The target is an HNH endonuclease signature motif containing protein from Sporomusa, possibly just one domain of it: MMVTPIPKTPRVSDRKTFERCKSETCEVDGSPTYGIGPHHIITRGASGPDIPENLIQLCWTCHYVKIPAGKYSQDFLFGVVGRRLRKSGEECRKAVRRAMGYAVT

The starting design is a minibinder of 72 residues: QKLDFDPKEYEKAVQDGDMEELMKLVEPVLKNASADEIEAFWNSLLKDLGPDNALIVGKHMQKVVKKKFGSQ

A model of the two together, with the target as the first chain:
Amino acid sequence: MMVTPIPKTPRVSDRKTFERCKSETCEVDGSPTYGIGPHHIITRGASGPDIPENLIQLCWTCHYVKIPAGKYSQDFLFGVVGRRLRKSGEECRKAVRRAMGYAVT
Amino acid sequence: QKLDFDPKEYEKAVQDGDMEELMKLVEPVLKNASADEIEAFWNSLLKDLGPDNALIVGKHMQKVVKKKFGSQ
């Protein structure tokens, strides 16, 4: 995939999609989530969009311990989301990059 | 797999519902804790405090864990 710099676009923000991606169980290990919201695979600070391909519901330990400790790669997380969306992790990443305004080839 | 803090102070803070005291007790210990120890402690908070109060403490813990692992 060839990526060229382009002017940044506003972050795609969509509260309805964010809320719809909430789930009672962790998508990685099945643990209860207790209402914790989904994790942005490309973070909000990196302009990660509110689209289903970028939102993965995690339990507290996955969200706040395992992710920061580097236990899960982005490719792994996109793969998990891809199982829910019936597409590959790579297609999820492409959708996210497209929503961020990057050229996707 | 268990954090090194005074168990009597922890139990008292839980019985009193003193979230501020819990945060003061756990923050210094978390700086040296493994990911496994932090996970075990989170599960104890869920049991001892229930989800709503555990999540309050957990948001504070998340800041400490982020500094610990993300400061590289």

The site on the target combines the helical residues W60, T61, Y64, V65, K66, P68 and A69 with the loop residues Y34, I36 and K71. The starting binder meets it with two helices. From helix 3, I38 rests on target V65, E39 on T61, W42 on W60 and T61, and L46 on Y34. From helix 4, P51 rests on target Y34, L55 on I36, M61 on W60, Q62 on Y64, and F69 on P68 and A69.

All structures and binding effects here are computed, not measured, and may be mistaken. Each candidate is made from the best design so far, called the template, and is ranked against it. Substitutions are always in the binder.

What happens with Q to I at position 62 together with K to R at position 66? Both lie in helix 4, where Q62 packs against target Y64 and the binder's K66 has no steady contact. The candidate ranks better and becomes the template. I62 lies against both W60 and Y64 of the target, while R66 only grazes Y64. A branched hydrocarbon plausibly suits these aromatic rings better than a polar amide does, but the substitutions arrive together, so neither can take the credit alone.

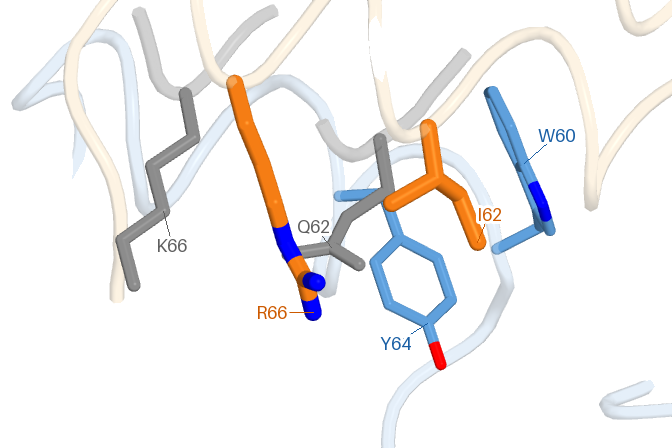
Q to I at position 62 and K to R at position 66, with old side chains in gray, new ones in orange, and target W60 and Y64 in blue. In every panel, a dashed line is a polar contact in that particular model; a bond that most other predictions lack is treated as absent in the text.

How does L to A at position 55 fare? In the template, this helix 4 leucine makes only light contact with target Y34, I36 and W60. The candidate ranks far worse and is set aside. It has no reliable placement on the target. Even a lightly touching leucine may fill space between hydrophobic groups, or support the binder's own fold, in a way that alanine's methyl group cannot.

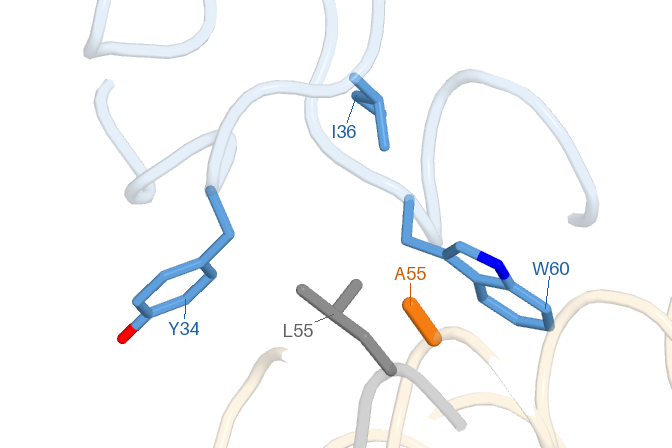
L to A at position 55, with target Y34, I36 and W60.

What about P to A at position 51? The proline belongs to helix 4 and sits against target Y34. The ranking is about the same, and the template stays. A51 also sits against Y34, which suggests that a small nonpolar side chain is enough here and that the proline ring is not essential.

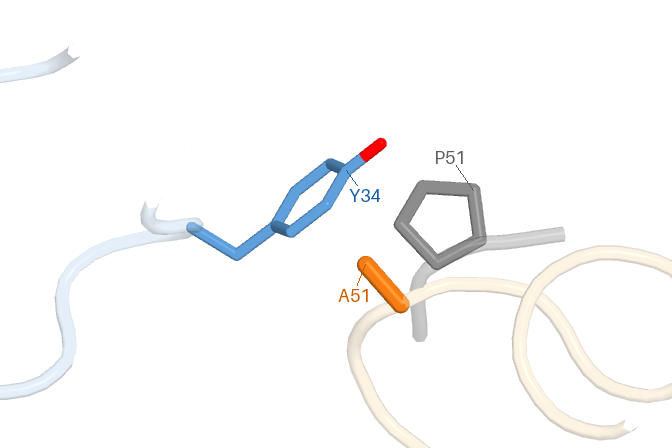
P to A at position 51, with target Y34.

What comes of G to W at position 58 with I to Y at position 62? In helix 4, G58 just brushes target W60, and I62 packs against W60 and Y64. This pair ranks far worse, with no dependable model of the complex, and is dropped. Tryptophan puts the largest side chain where there was none, so crowding near target W60 is a reasonable guess. Position 62 grows too, however, and this candidate cannot separate the effects.

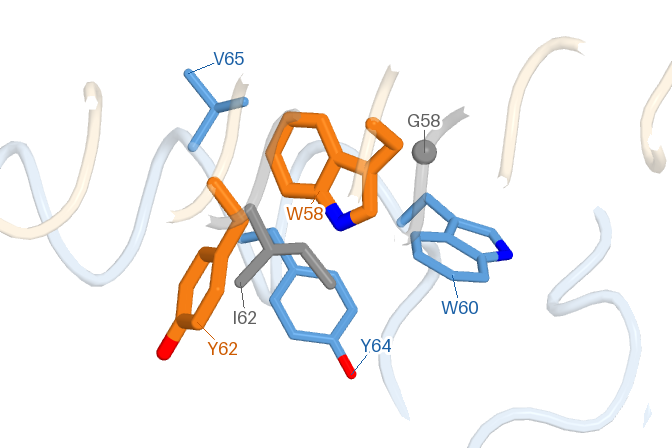
G to W at position 58 and I to Y at position 62, with target W60, Y64 and V65.

How does the design respond to F to V at position 69? Near the end of helix 4, F69 covers target P68 and A69. The result is a far worse ranking, so phenylalanine stays. The variant finds no convincing position on the target. Valine is hydrophobic too, but it is short and less at home in a helix, and it probably cannot replace a broad ring lying over proline and alanine.

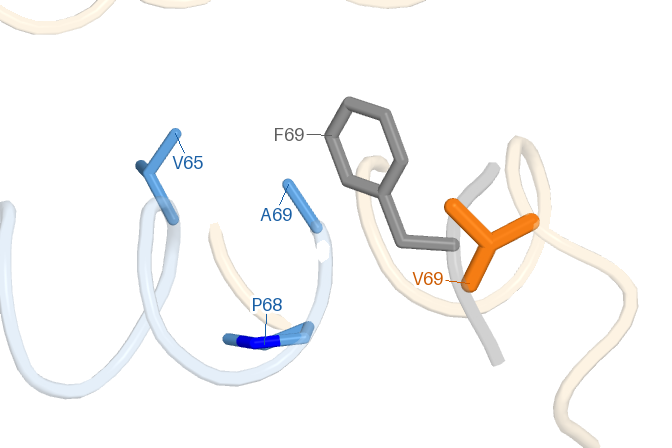
F to V at position 69, with the variant laid onto the earlier design's pose beside target V65, P68 and A69.

What does M to K at position 19 do? M19 is in helix 2 and has no steady contact with the target. The candidate ranks better and takes over as the template. K19 makes no steady contact either, but elsewhere the binder's I38 regains the packing on target V65 seen in the starting design. Any benefit is presumably indirect, perhaps through the binder's fold or surface charge, since the contacts at position 19 do not explain it.

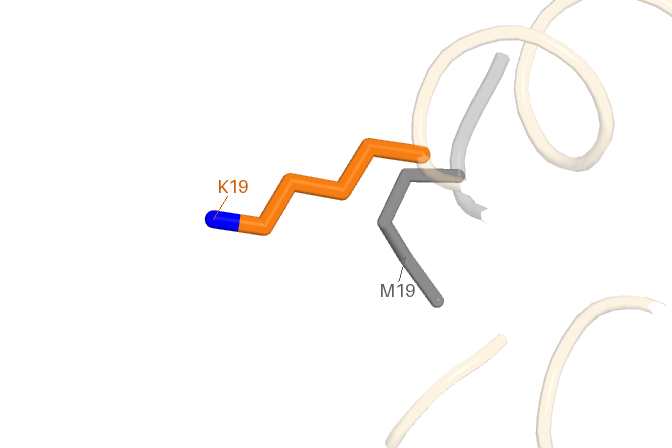
M to K at position 19, with the old binder laid onto the new pose and no target residue close enough to be drawn.

Where does E to Q at position 39 lead? In helix 3, E39 packs against target T61 and forms a salt bridge with target K66. It leads to a worse ranking, and the glutamate is retained. Q39 still touches T61, but the salt bridge is gone, and the binder's W42 also loses its hold on T61. Glutamine has nearly the shape of glutamate without the charge, so the pairing with the target's lysine is likely what matters.

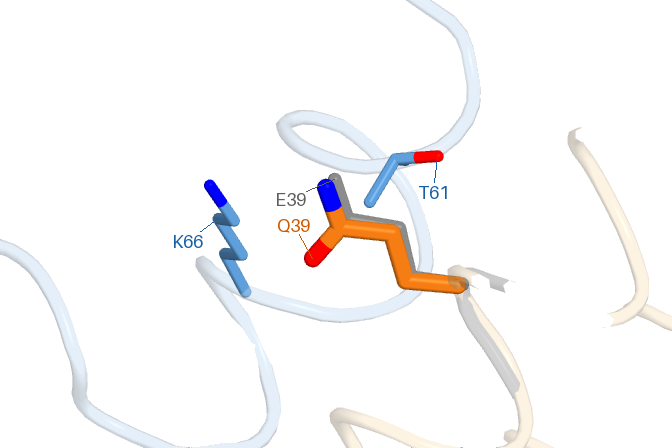
E to Q at position 39, with target T61 and K66.

What is the effect of I to R at position 38 combined with R to K at position 66? I38, in helix 3, packs against target V65, while R66, in helix 4, skims target Y64. The candidate ranks far worse and is not kept. No trustworthy bound arrangement emerges. A long, charged arginine seems a poor partner for valine, whereas the other substitution only restores the starting lysine. That makes position 38 the likelier cause, though it is not tested alone.

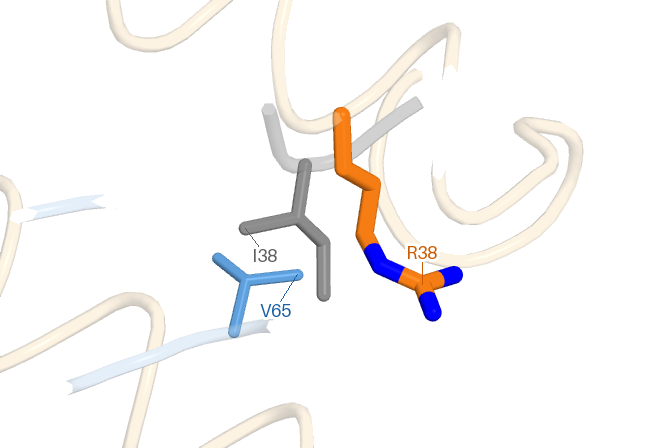
I to R at position 38, with target V65.

How do I to Y at position 62 and F to I at position 69 perform together? These helix 4 residues cover neighboring patches of the target, I62 on W60 and Y64, and F69 on P68 and A69. Together they rank far worse, leaving the template as it is. The binder's position on the target becomes uncertain. Isoleucine resembles the valine already tried at position 69, so losing the ring may again be costly, but the tyrosine could also contribute.

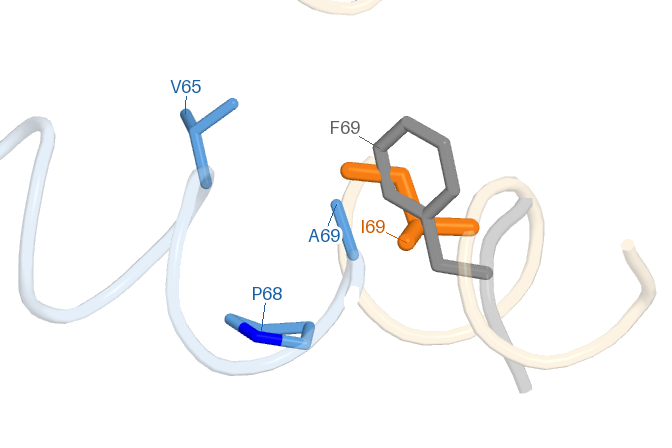
F to I at position 69, with target V65, P68 and A69.

What follows from W to F at position 42? This helix 3 tryptophan packs against target W60 and T61. The candidate ranks better, and F42 is carried forward in the new template. Phenylalanine touches the same target residues, so a change of partners does not account for the gain. The smaller ring may simply settle more comfortably beside target W60 while keeping the contact aromatic.

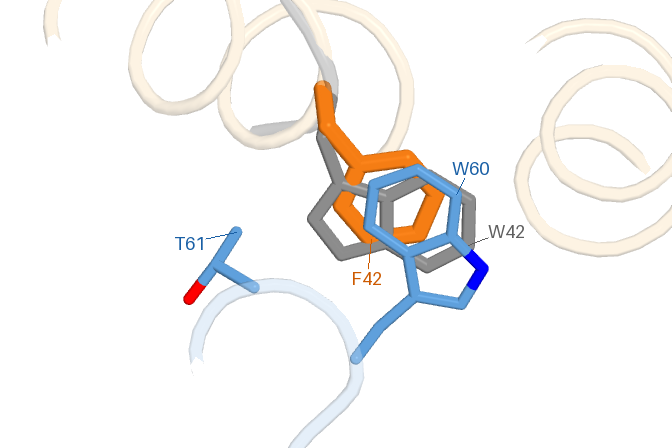
W to F at position 42, with target W60 and T61.

What if I to Q at position 38 is paired with F to N at position 69? I38 in helix 3 rests on target V65, and F69 in helix 4 on target P68 and A69. A far worse ranking follows, and both substitutions are discarded. The model cannot settle on a complex. Each puts a polar amide against a nonpolar patch, which probably removes hydrophobic packing with little in return, though their shares of the loss are unknown.

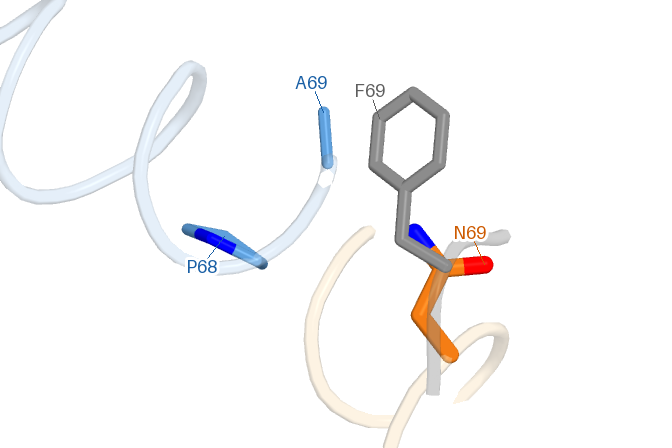
F to N at position 69, with the variant laid onto the earlier design's pose beside target P68 and A69.

How does L to I at position 3 with D to K at position 52 compare? L3 is in a loop near the binder's N terminus and D52 is in helix 4, and neither touches the target steadily. The candidate ranks about level with the template, which remains in place. I3 and K52 stay out of steady contact too, which may be why a pair that includes a charge reversal passes with so little effect.

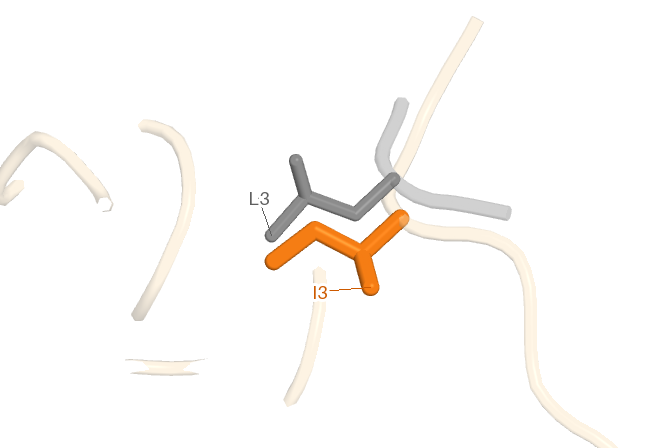
L to I at position 3, with no target residue close enough to be drawn.

What does Y to F at position 10 bring? Y10 lies in helix 1 and has no lasting contact with the target. The ranking is essentially unchanged, so the substitution is not adopted. F10 has no such contact either. The ring is preserved, and the missing hydroxyl apparently does little for the modelled complex.

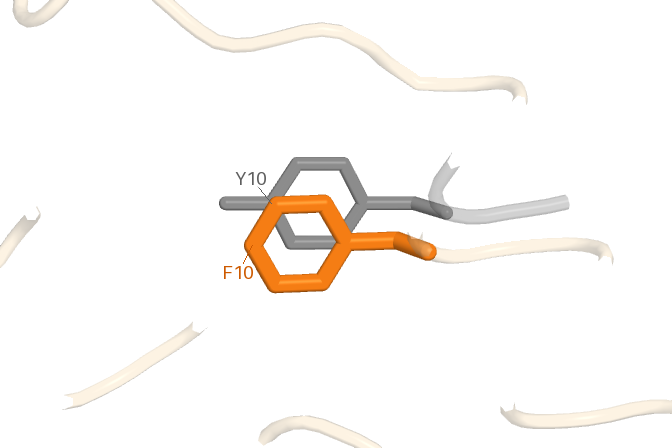
Y to F at position 10, with no target residue close enough to be drawn.

How do V to M at position 65 and F to M at position 69 turn out? In helix 4, the binder's V65 lightly touches the target's Y64, V65 and P68, while F69 packs against target P68 and A69. The candidate ranks worse and is left behind. M65 reaches target W60, but M69 only grazes P68 and no longer packs on A69. A flexible methionine seems to cover this patch less well than a flat ring, although the substitution at position 65 may share responsibility.

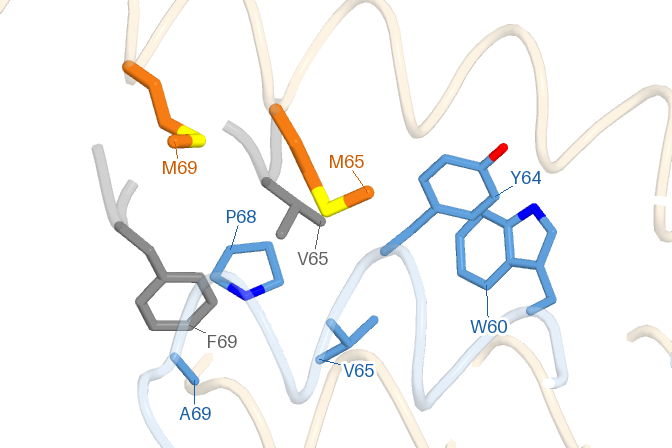
V to M at position 65 and F to M at position 69, with target W60, Y64, V65, P68 and A69.

What becomes of K to M at position 2? K2 sits in the binder's N-terminal loop, without any steady target contact. This candidate ranks far worse, and lysine stays. The variant has no reliable bound position, and the contacts offer no explanation. The loss could reflect an indirect effect on the binder or a fragile prediction.

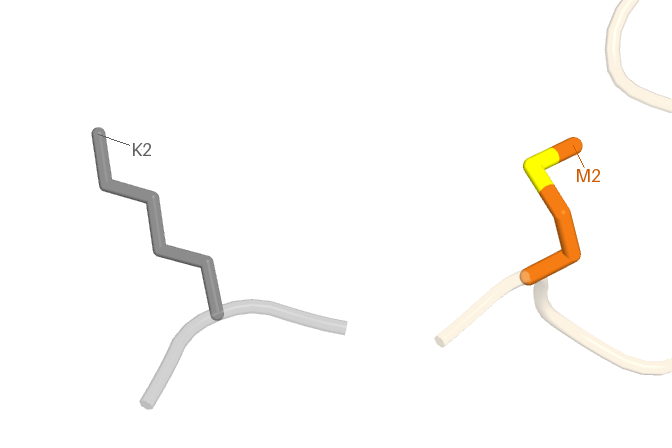
K to M at position 2, with the variant laid onto the earlier design's pose and no target residue close enough to be drawn.

What about Q to N at position 1? Q1 begins the same loop and also lacks a steady target contact. The two designs rank about equally, and the template is kept. N1 remains free of steady contact, so shortening this amide side chain probably changes little that the target meets.

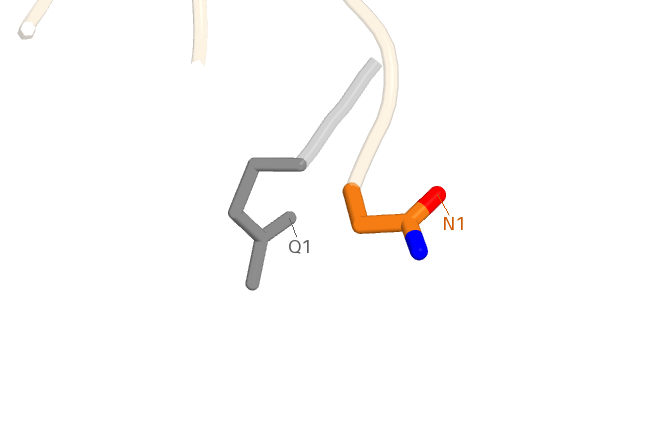
Q to N at position 1, with no target residue close enough to be drawn.

How does I to Y at position 62 do on its own? I62, in helix 4, packs against target W60 and Y64. It makes little difference to the ranking, and isoleucine is retained. Y62 keeps Y64 and gives up W60, while the binder's L55 picks up packing on target I36, so the changes may offset each other. This suggests that the earlier pairs containing Y62 suffered mainly from their substitutions at positions 58 and 69, although they were made on an older template.

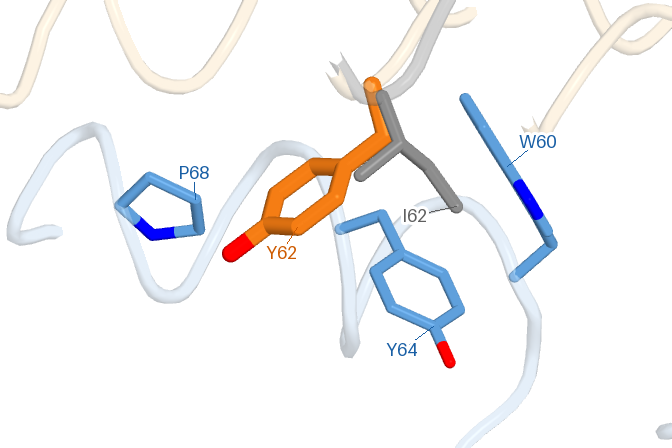
I to Y at position 62, with target W60, Y64 and P68.

What results from L to H at position 46? This helix 3 leucine lies against target Y34. The candidate ranks far worse and is rejected. Its placement on the target is no longer dependable. Histidine is more polar and differently shaped, so it likely fails to reproduce leucine's hydrophobic fit against the tyrosine ring.

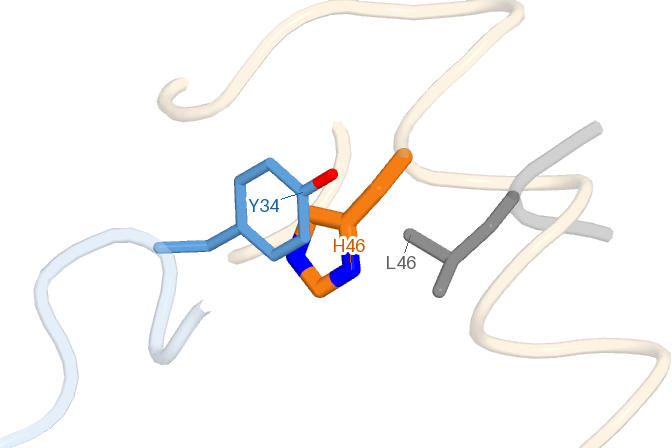
L to H at position 46, with target Y34.

How does L to Y at position 55 fare? In the current template, L55 of helix 4 packs against target W60. The candidate ranks worse, so leucine stays. Y55 nevertheless packs against target Y34, I36 and W60 and forms a hydrogen bond to the backbone of target T33. These added contacts do not explain the drop, but the larger ring may carry a cost in fit. Taken with the alanine result, this suggests that the position prefers a medium-sized hydrophobic side chain.

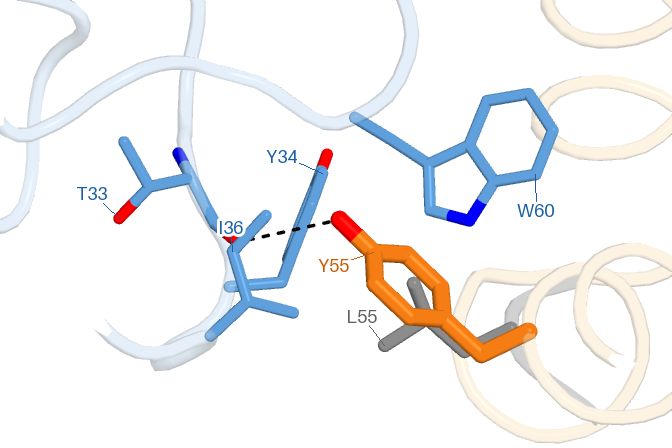
L to Y at position 55, with target T33, Y34, I36 and W60.

The best design overall carries M to K at position 19, W to F at position 42, Q to I at position 62 and K to R at position 66. It ranks far better than the start, and its interface is predicted with confidence. Its sequence is: QKLDFDPKEYEKAVQDGDKEELMKLVEPVLKNASADEIEAFFNSLLKDLGPDNALIVGKHMIKVVRKKFGSQ

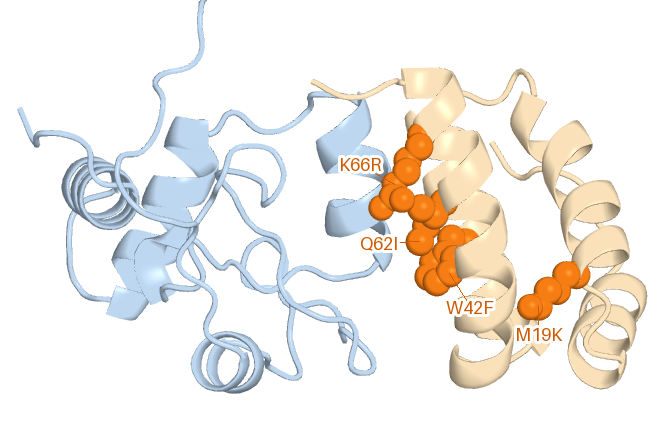
The whole final complex, with the target in pale blue, the binder in pale orange, and the side chains that differ from the start as orange spheres.

For this target, the predictions favor a largely hydrophobic face on helices 3 and 4, supported by a salt bridge. Target W60 is surrounded by the binder's F42, L55, M61 and I62. Phenylalanine is preferred to tryptophan at position 42, leucine to alanine or tyrosine at 55, and either isoleucine or tyrosine serves at 62 against target Y64. Target Y34 is best met by leucine at position 46 and a small nonpolar residue, proline or alanine, at 51. Target P68 and A69 favor the phenylalanine ring at position 69, and target K66 favors the negative charge of glutamate at 39. Isoleucine at 38 covers target V65, though it is only ever replaced alongside another substitution. Away from the interface, lysine is preferred to methionine at positions 2 and 19, for reasons the contacts do not reveal.

The predictions argue against neutralizing position 39, putting histidine at 46, or shrinking the side chain at 55 or 69. With less certainty, they also discourage polar or charged residues at 38 and a bulky one at 58. A side chain that fits its patch tends to rank better than one that merely touches more of the target.